# Editing a minibinder against a Flavobacteriales sorting domain protein

The target was the secretion system C-terminal sorting domain-containing protein from Flavobacteriales, possibly represented here by a single domain.

Target sequence: MRNIIFFIFYIFIGITQLSAQTGTRHNPMSLQNEEKVVLISPNPATNQITVNASKVSTKVNSIAIYSIIGNEVLNIRPESNTVVMNVANLKKGKYIVKTFFSNGNSEVTTLIKN

Starting binder, 85 residues: SNELEEEMDILMLEMIAIMIMLIIIRIYLERLLDALEEGGGNGEIAKEIEKERERLVKMYHKLQKMKKFLAKKMAKVAKKMAKSQ

A model of the two together, with the target as the first chain:
């Protein structure tokens, strides 16, 4: 009982330290793909969205939509880099859309559902 | 019995603590999504925010497993308390 309370307190301290680190600094010499290649419209959405990655020739392997707590609510394996997804059945709120490319890269975009 | 009542009280406190932590994690996840929205969704900062989001999601699910385990333990104690009457 004291042990589980200390464990919870330890997790809480860990969360607060990581939040502070996330907001303080980044290495300006990091190499990364800074150009956004996945565009989602409309956003906010009501019934459907278009996920457009046609700017690049790398194939989209899959597109997944997650709730804020990480539950996968939609997943498709498209045949094109321009894809229409039906989101009418998603509850109103904020979501993460993760686009997985054939080269192992992925891109994360936020989605607001009305 | 007094021992079973004490055990149930401790388990209820542990359950409340887990539920508070789940709420705190949900609030932080919402703030991270807001930060991704502001940041434009790419770059080093966006990747760091997504890494932190994934870490918090893992913690959330670990606490949910602990919550389920604790609920089962509370059910066993409640059954013993009913038999001791």
């Amino acid at each position: 009982m004291r042990n589980i309370i200390f464990f919870i307190f330890y997790i809480f301290i860990g969360i607060t330290q990581l939040s502070a680190q996330t907001g303080t600094r980044h290495n300006p010499m990091s190499l990364q793909n800074e150009e956004k290649v996945v565009l989602i419209s409309p956003n906010p959405a009501t019934n459907q969205i278009t996920v457009n990655a046609s700017k690049v020739s790398t194939k989209v392997n899959s597109i997944a939509i997650y709730s804020i707590i990480g539950n996968e609510v939609l997943n498709i394996r498209p045949e094109s880099n321009t894809v229409v997804m039906n989101v009418a059945n998603l509850k109103k709120g904020k979501y993460i859309v993760k686009t997985f490319f054939s080269n192992g890269n992925s891109e994360v975009t936020t989605l607001i559902k009305n | 019995s007094n021992e079973l009542e004490e055990e149930m009280d401790i388990l209820m406190l542990e359950m409340i603590a887990i539920m508070i932590m789940l709420i705190i994690i949900r609030i932080y996840l919402e703030r991270l999504l807001d930060a991704l929205e502001e940041g434009g969704g790419n770059g080093e900062i966006a990747k760091e925010i997504e890494k932190e989001r994934e870490r918090l999601v893992k913690m959330y699910h670990k606490l949910q497993k602990m919550k389920k385990f604790l609920a089962k333990k509370m059910a066993k104690v409640a059954k013993k308390m009913a038999k001791s009457q």

The binder's two helices met a site in two parts. One was the target's hydrophobic N-terminal helical stretch, including I4, F7, I8, I11, I15 and L18. The other comprised the target loop at I68–G70 and a strand surface where I96, V108 and T110 lay alongside K94 and K98. All structures and binding outcomes here were predicted by computation, and none was measured in an assay. Each design was made from, and compared with, the best so far, called the parent.

Design 1. With A17L in helix 1 and M66G in helix 2, predicted binding was about unchanged. Leucine at 17 only grazed target I8, as alanine had, while glycine gave up the packing of M66 against target I4 and F7. That packing may have been dispensable, or its loss offset. The starting design remained the parent.

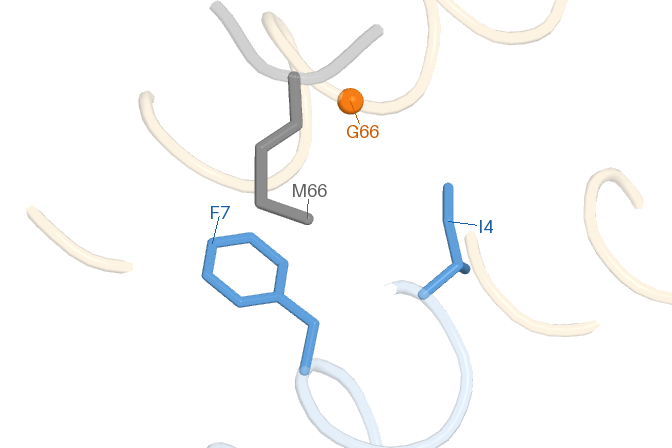
M66G beside target I4 and F7, with the old side chain gray, the new one orange and target residues blue. These views use one predicted model apiece and draw its polar contacts as dashes; only those that persist from model to model count as bonds in the text.

Design 2. R53L and Y60F, both in helix 2, gave a far poorer predicted binder. In the parent, R53 lay against target I96 and Y60 against target I69. The variant could not be placed reliably on the target. Although both partners were hydrophobic, the arginine's charge or the tyrosine's hydroxyl may have mattered.

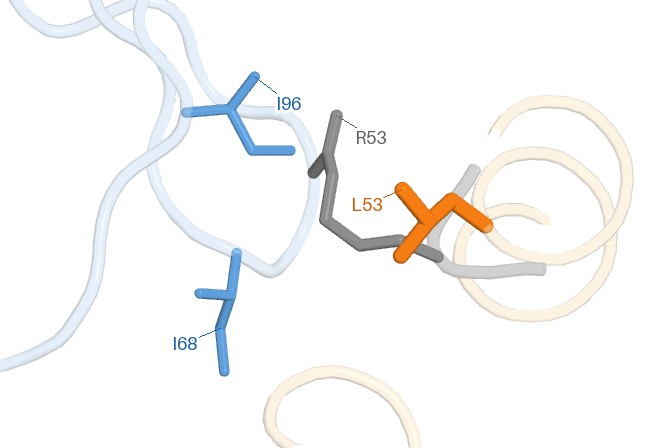
R53L with target I68 and I96.

Design 3. R26L in helix 1 and K73E in helix 2 were predicted to weaken binding greatly. R26 had only brushed target I68 and I69, and K73 had no consistent partner. These sparse contacts did not explain why the variant lacked a dependable binding mode.

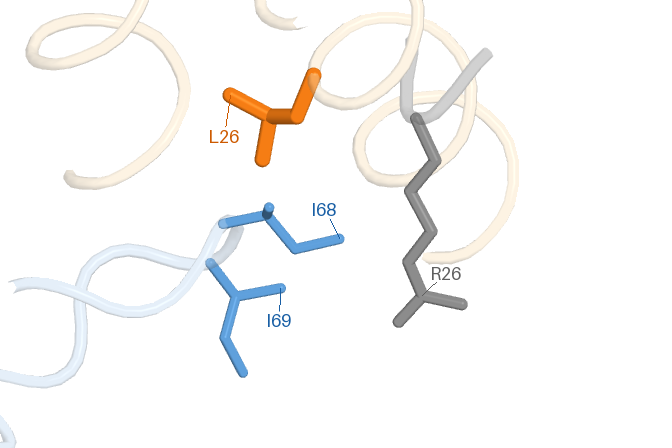
R26L near target I68 and I69.

Design 4. A17V in helix 1, with E52Y and R53S in helix 2, was predicted to impair binding severely. Previously A17 had grazed target I8, E52 had rested on target L18, and R53 on target I96. The new complex was too uncertain to read. Serine was perhaps too short to cover I96, though the other edits could also have been responsible.

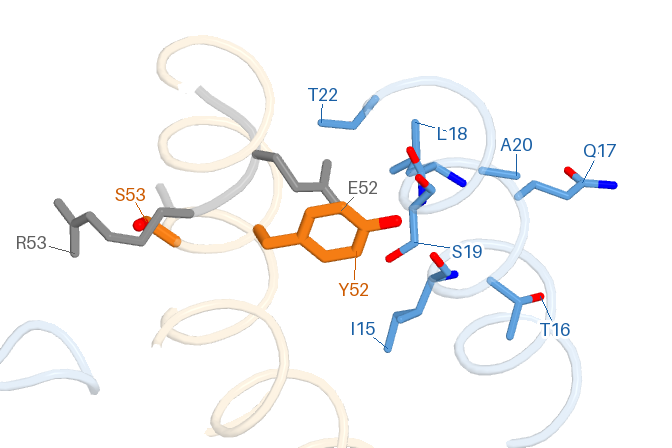
R53S and E52Y overlaid on the parent's pose, near target I15, L18 and S19.

Design 5. E14P in helix 1 and E50R in helix 2 made a much poorer predicted binder. E14 had hydrogen-bonded to the backbone of target M1 and touched target I4, while E50 had formed a salt bridge with target K98 and touched target V108. No trustworthy placement emerged. Proline tends to break helices and arginine would repel K98, so either edit was a plausible cause.

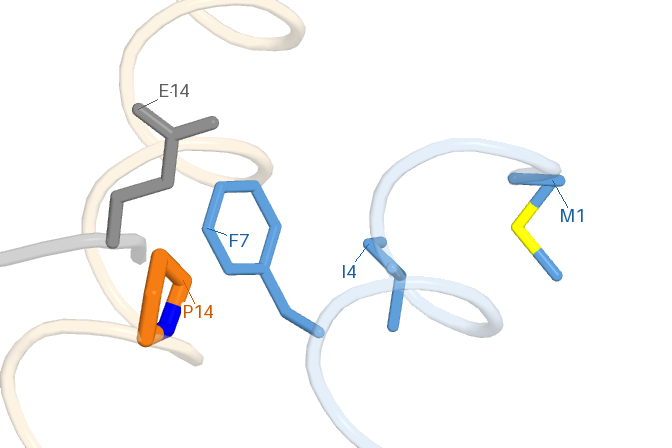
E14P with target M1, I4 and F7.

Design 6. Carrying L33V in helix 1 and E44I and E52Y in helix 2, this design was predicted to bind far more weakly. L33 had sat among target I68, K94 and I96, E52 had met target L18, and E44 had no lasting contact. The variant's position was unresolved. Valine, shorter and less suited to helices than leucine, may have filled the space at 33 poorly.

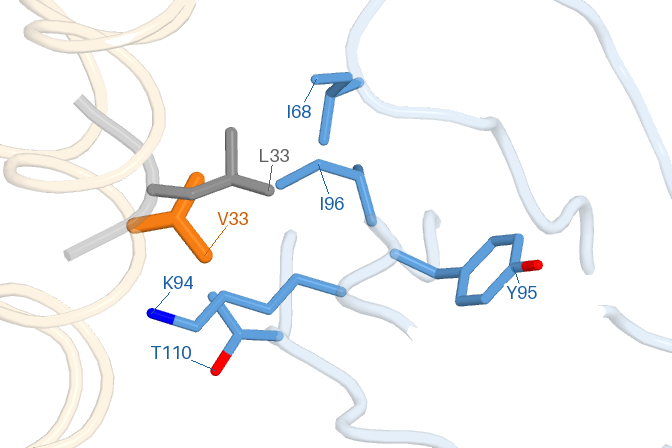
L33V overlaid on the parent's pose, among target I68, K94, Y95, I96 and T110.

Design 7. The helix 2 edits E52R and Y60K were predicted to weaken binding sharply. The old side chains had leaned on target L18 and I69 respectively, and no reliable contacts could be assigned to the new ones. Losing the aromatic ring at I69, or adding positive charge to a binder facing target lysines, might have contributed.

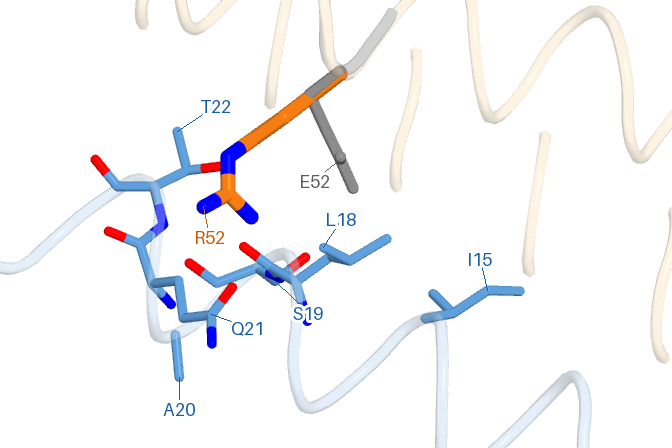
E52R overlaid on the parent's pose, near target I15 and L18 through T22.

Design 8. I24E in helix 1 and E54D in helix 2 yielded a far poorer predicted binder. I24 had no persistent target contact, whereas E54 had a salt bridge to target K98. The variant found no convincing orientation. Aspartate may have fallen short of the lysine, or a charge at 24 may have been unwelcome near the hydrophobic target helix.

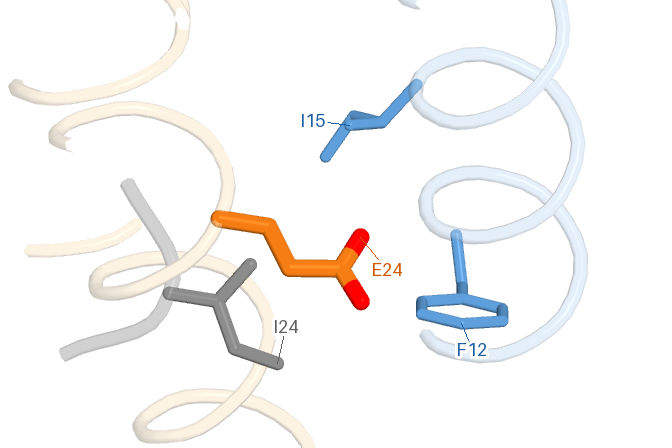
I24E near target F12 and I15.

Design 9. A17L and E30D, both in helix 1, were predicted to improve binding. L17 now packed against target I8, which alanine had only grazed. E30 had skimmed target I68 and K94, but D30 settled against both and formed a salt bridge with K94, suggesting that the shorter acid fitted this spacing. Binder E14 lost its contact with target I4. A17L had brought no net gain alongside M66G, but neither edit here was tested alone. This design became the parent.

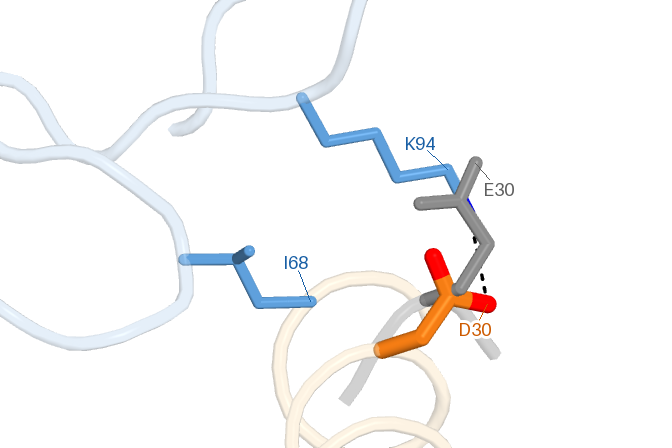
E30D with target I68 and K94.

Design 10. With D34N in helix 1 and M59F in helix 2, the design was predicted to bind much more weakly. D34 had paired with target K94, and M59 had no regular partner in this parent. The complex could not be modelled with confidence. Neutral asparagine cannot form that salt bridge, a plausible cost, although the bulk of phenylalanine could also have interfered.

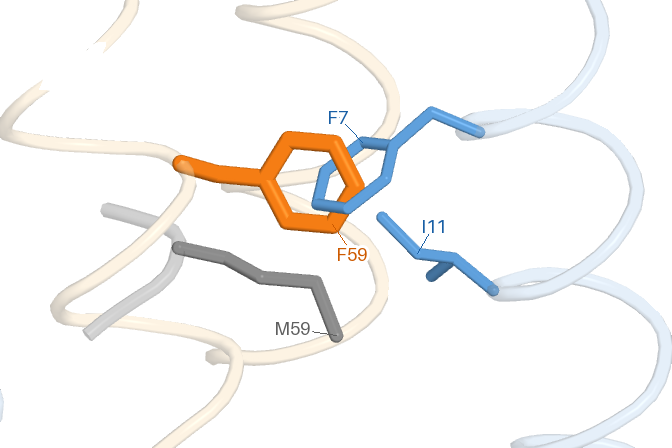
M59F overlaid on the parent's pose, near target F7 and I11.

Design 11. M21L and A35Q in helix 1 were predicted to impair binding greatly. M21 had rested against target I8, while A35 had no stable contact, and the variant's placement was uncertain. Branched leucine may have fitted the target helix less readily than flexible methionine.

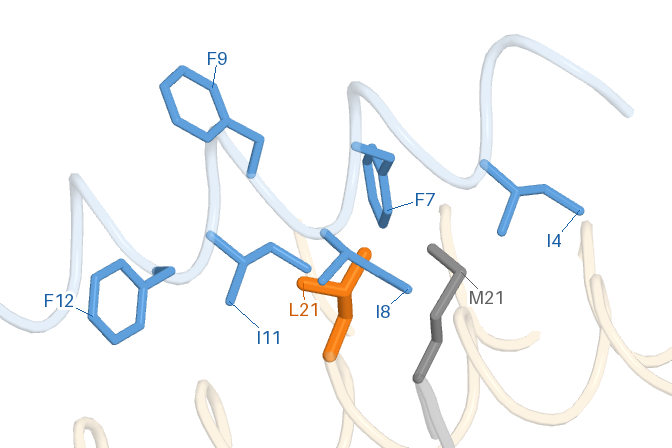
M21L overlaid on the parent's pose, facing target I8, I11 and F12.

Design 12. Y28L and E37L in helix 1, with I45D in helix 2, gave a far better predicted binder. L28 kept the tyrosine's contacts with target I15 and L18. L37 retained target T110 and also reached target I112, a surface that plausibly suited leucine better than glutamate. Where I45 had lacked a partner, D45 lay against target R25, an opposite charge, though no salt bridge was seen. Binder L33 gained packing on target Y95 and a backbone hydrogen bond to target T110, E14 regained target I4, and D30 left target I68. The edits' shares could not be separated, and all three passed into the new parent.

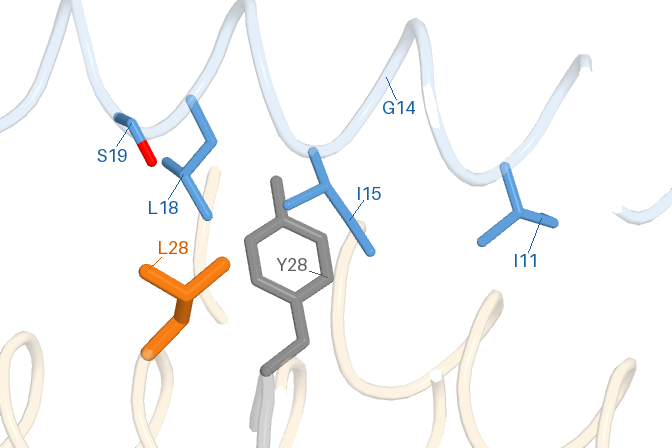
Y28L beside target I11, I15 and L18.

Design 13. L33E in helix 1 and A46M in helix 2 were predicted to weaken binding drastically. L33 had been surrounded by target I68, K94, Y95, I96 and T110, whereas A46 had no steady partner. No credible bound arrangement remained. Burying a carboxylate in that largely nonpolar space was the likelier cause, even with K94 nearby.

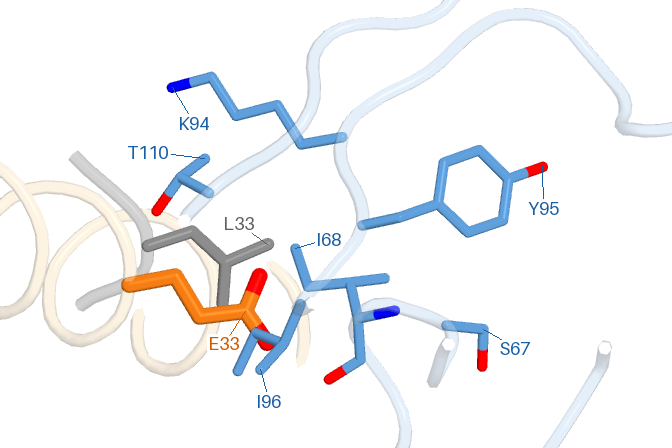
L33E among target I68, K94, Y95, I96 and T110.

Design 14. L37I in helix 1 and A46S in helix 2 produced a much poorer predicted binder. I37 still met target T110 and I112, and position 46 still lacked a consistent contact. However, binder L33 lost both its packing and its hydrogen bond with target T110, and L29 moved from target I68 to I69. Isoleucine's branch close to the backbone may have disturbed how this end of helix 1 was seated.

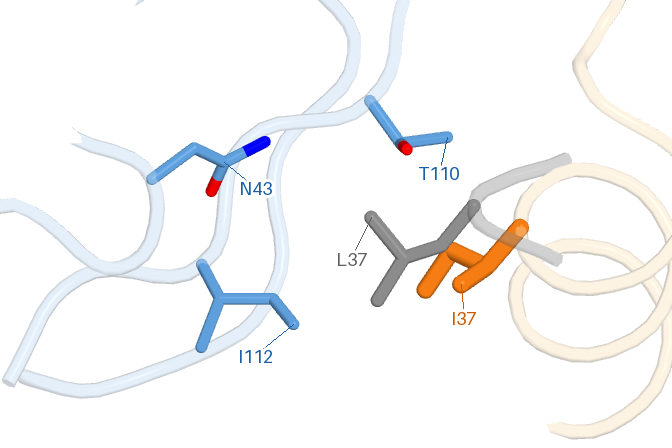
L37I with target N43, T110 and I112.

Design 15. E14V in helix 1 and K73W in helix 2 left predicted binding roughly level. Position 14 exchanged target M1 and I4 for I8, and tryptophan reached target N3 and I4 where lysine had no regular contact. The binder shifted, bringing its I10 onto target M1, moving M59 from target I11 to L18, and taking L28 off target I15. Gains and losses apparently balanced, and the parent was kept.

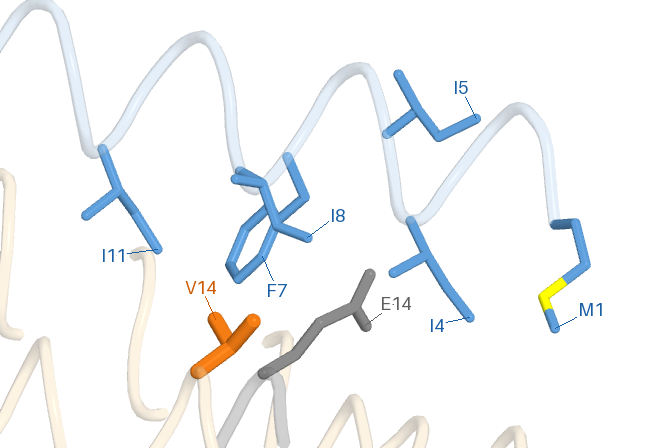
E14V near target M1, I4 and I8.

Design 16. With M59P and M66L in helix 2, the design was predicted to bind far more weakly. Proline scarcely reached target I11, which M59 had packed against, and position 66 traded target F7 for I4 and I8. In the shifted pose, binder L36 met target I96 and G41 made a backbone hydrogen bond with target V108, but L28 lost target I15 and E50 lost target V108. A proline in mid-helix was the more probable culprit.

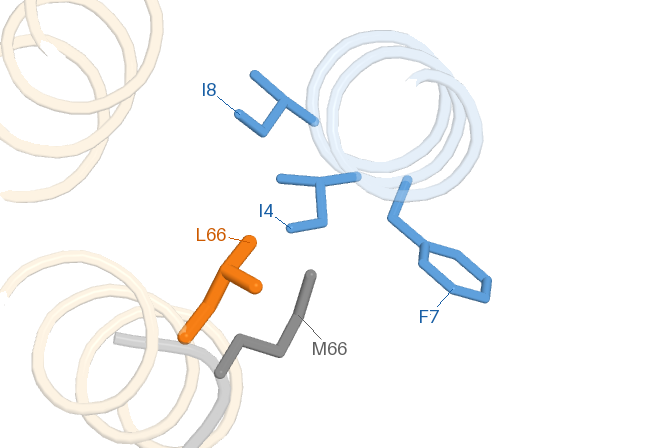
M66L with target I4, F7 and I8.

Design 17. L29F in helix 1, with D45E and L70I in helix 2, was predicted to impair binding severely. L29 had touched target I68 and D45 target R25, while L70 had no lasting contact. The variant could not be positioned reliably. Phenylalanine may have crowded the target loop, but the contacts did not single out an edit.

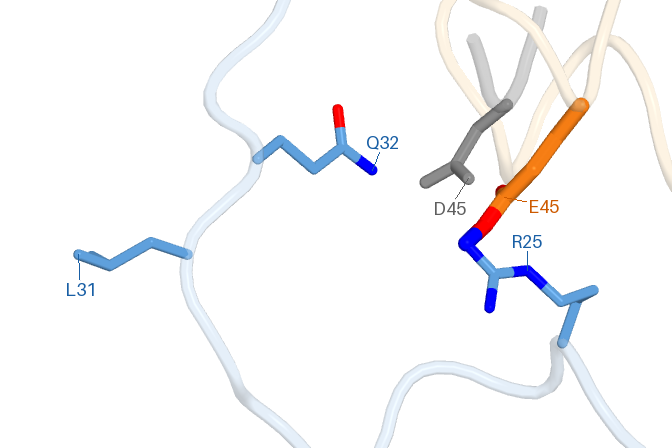
D45E near target R25, L31 and Q32.

Design 18. L29M in helix 1 and L70Q in helix 2 made a poorer predicted binder. Methionine kept the contact with target I68, and neither residue at 70 engaged the target consistently. The binder shifted, and its G41 gained a backbone hydrogen bond with target V108. These contacts left the decline unexplained.

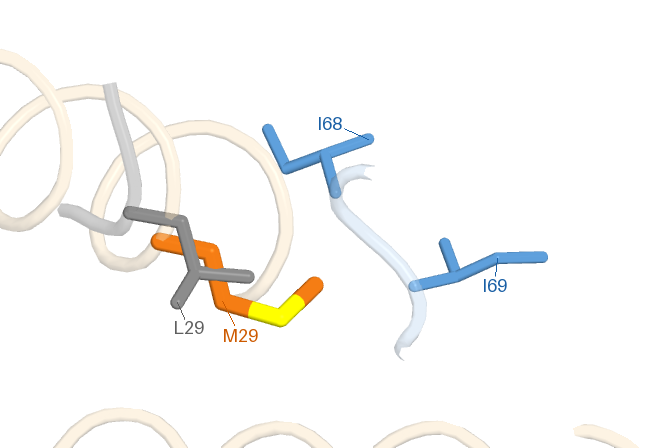
L29M beside target I68 and I69.

Design 19. R26Y in helix 1 and M66L in helix 2 were predicted to strengthen binding. Tyrosine covered both target I68 and I69, where arginine had met only I69, and leucine added target I4 to the methionine's contact with F7. Broader nonpolar packing on both parts of the site was a reasonable explanation, though neither edit was isolated. M66L had also appeared in design 16, which further implicated the proline there. Both edits were kept.

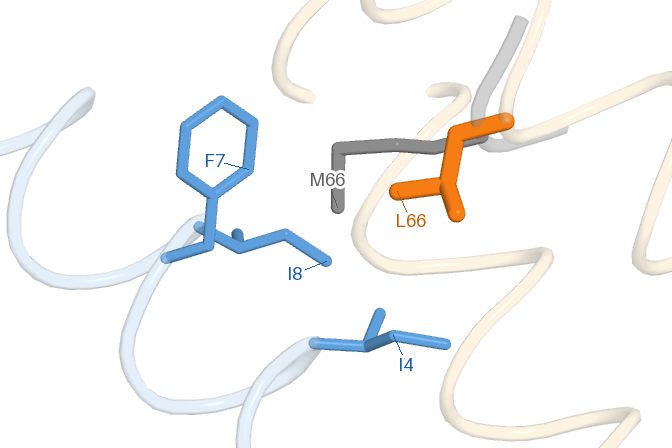
M66L beside target I4, F7 and I8.

Design 19 was the best overall, with a confidently modelled interface, and was predicted to bind far more tightly than the start. It carried A17L, R26Y, Y28L, E30D, E37L, I45D and M66L.

Final binder: SNELEEEMDILMLEMILIMIMLIIIYILLDRLLDALLEGGGNGEDAKEIEKERERLVKMYHKLQKLKKFLAKKMAKVAKKMAKSQ

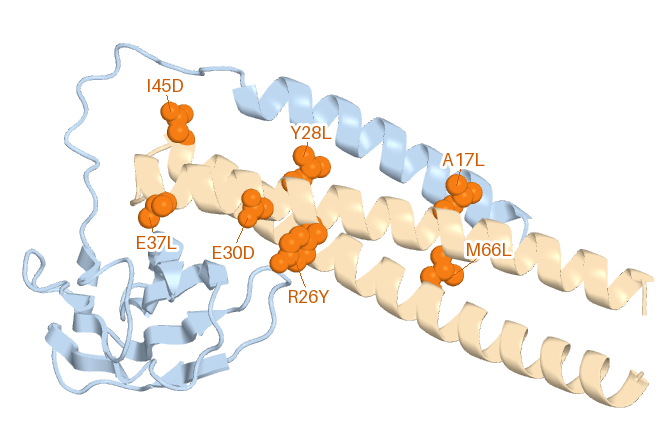
The whole final complex, with the target pale blue, the binder pale orange and side chains that differ from the start as orange spheres.

Along the target's N-terminal stretch, the predictions favored a mostly aliphatic face built from both binder helices. Binder L17, I18 and M21 covered target I8; I24, I25 and L28 covered target I15; M59 and L63 met target I11; and L66 met target I4 and F7. At the target's I68–G70 loop they favored aromatic and aliphatic side chains, namely binder Y26, L29, V57 and Y60, with H61 hydrogen-bonding to the loop backbone.

On the target strands, the predictions favored leucines at binder positions 33 and 37, with acids nearby: D30 and D34 for target K94, and E50 and E54 for target K98. Since edits always came in groups, what to avoid remained an inference. The predictions went against designs that put proline in a helix, neutralized or reversed a lysine-facing acid, replaced binder R53 or Y60, or made position 33 smaller or charged. Even mild swaps such as M21L, L29M and L37I appeared in poorer predicted binders, suggesting that side-chain shape mattered as well as hydrophobicity.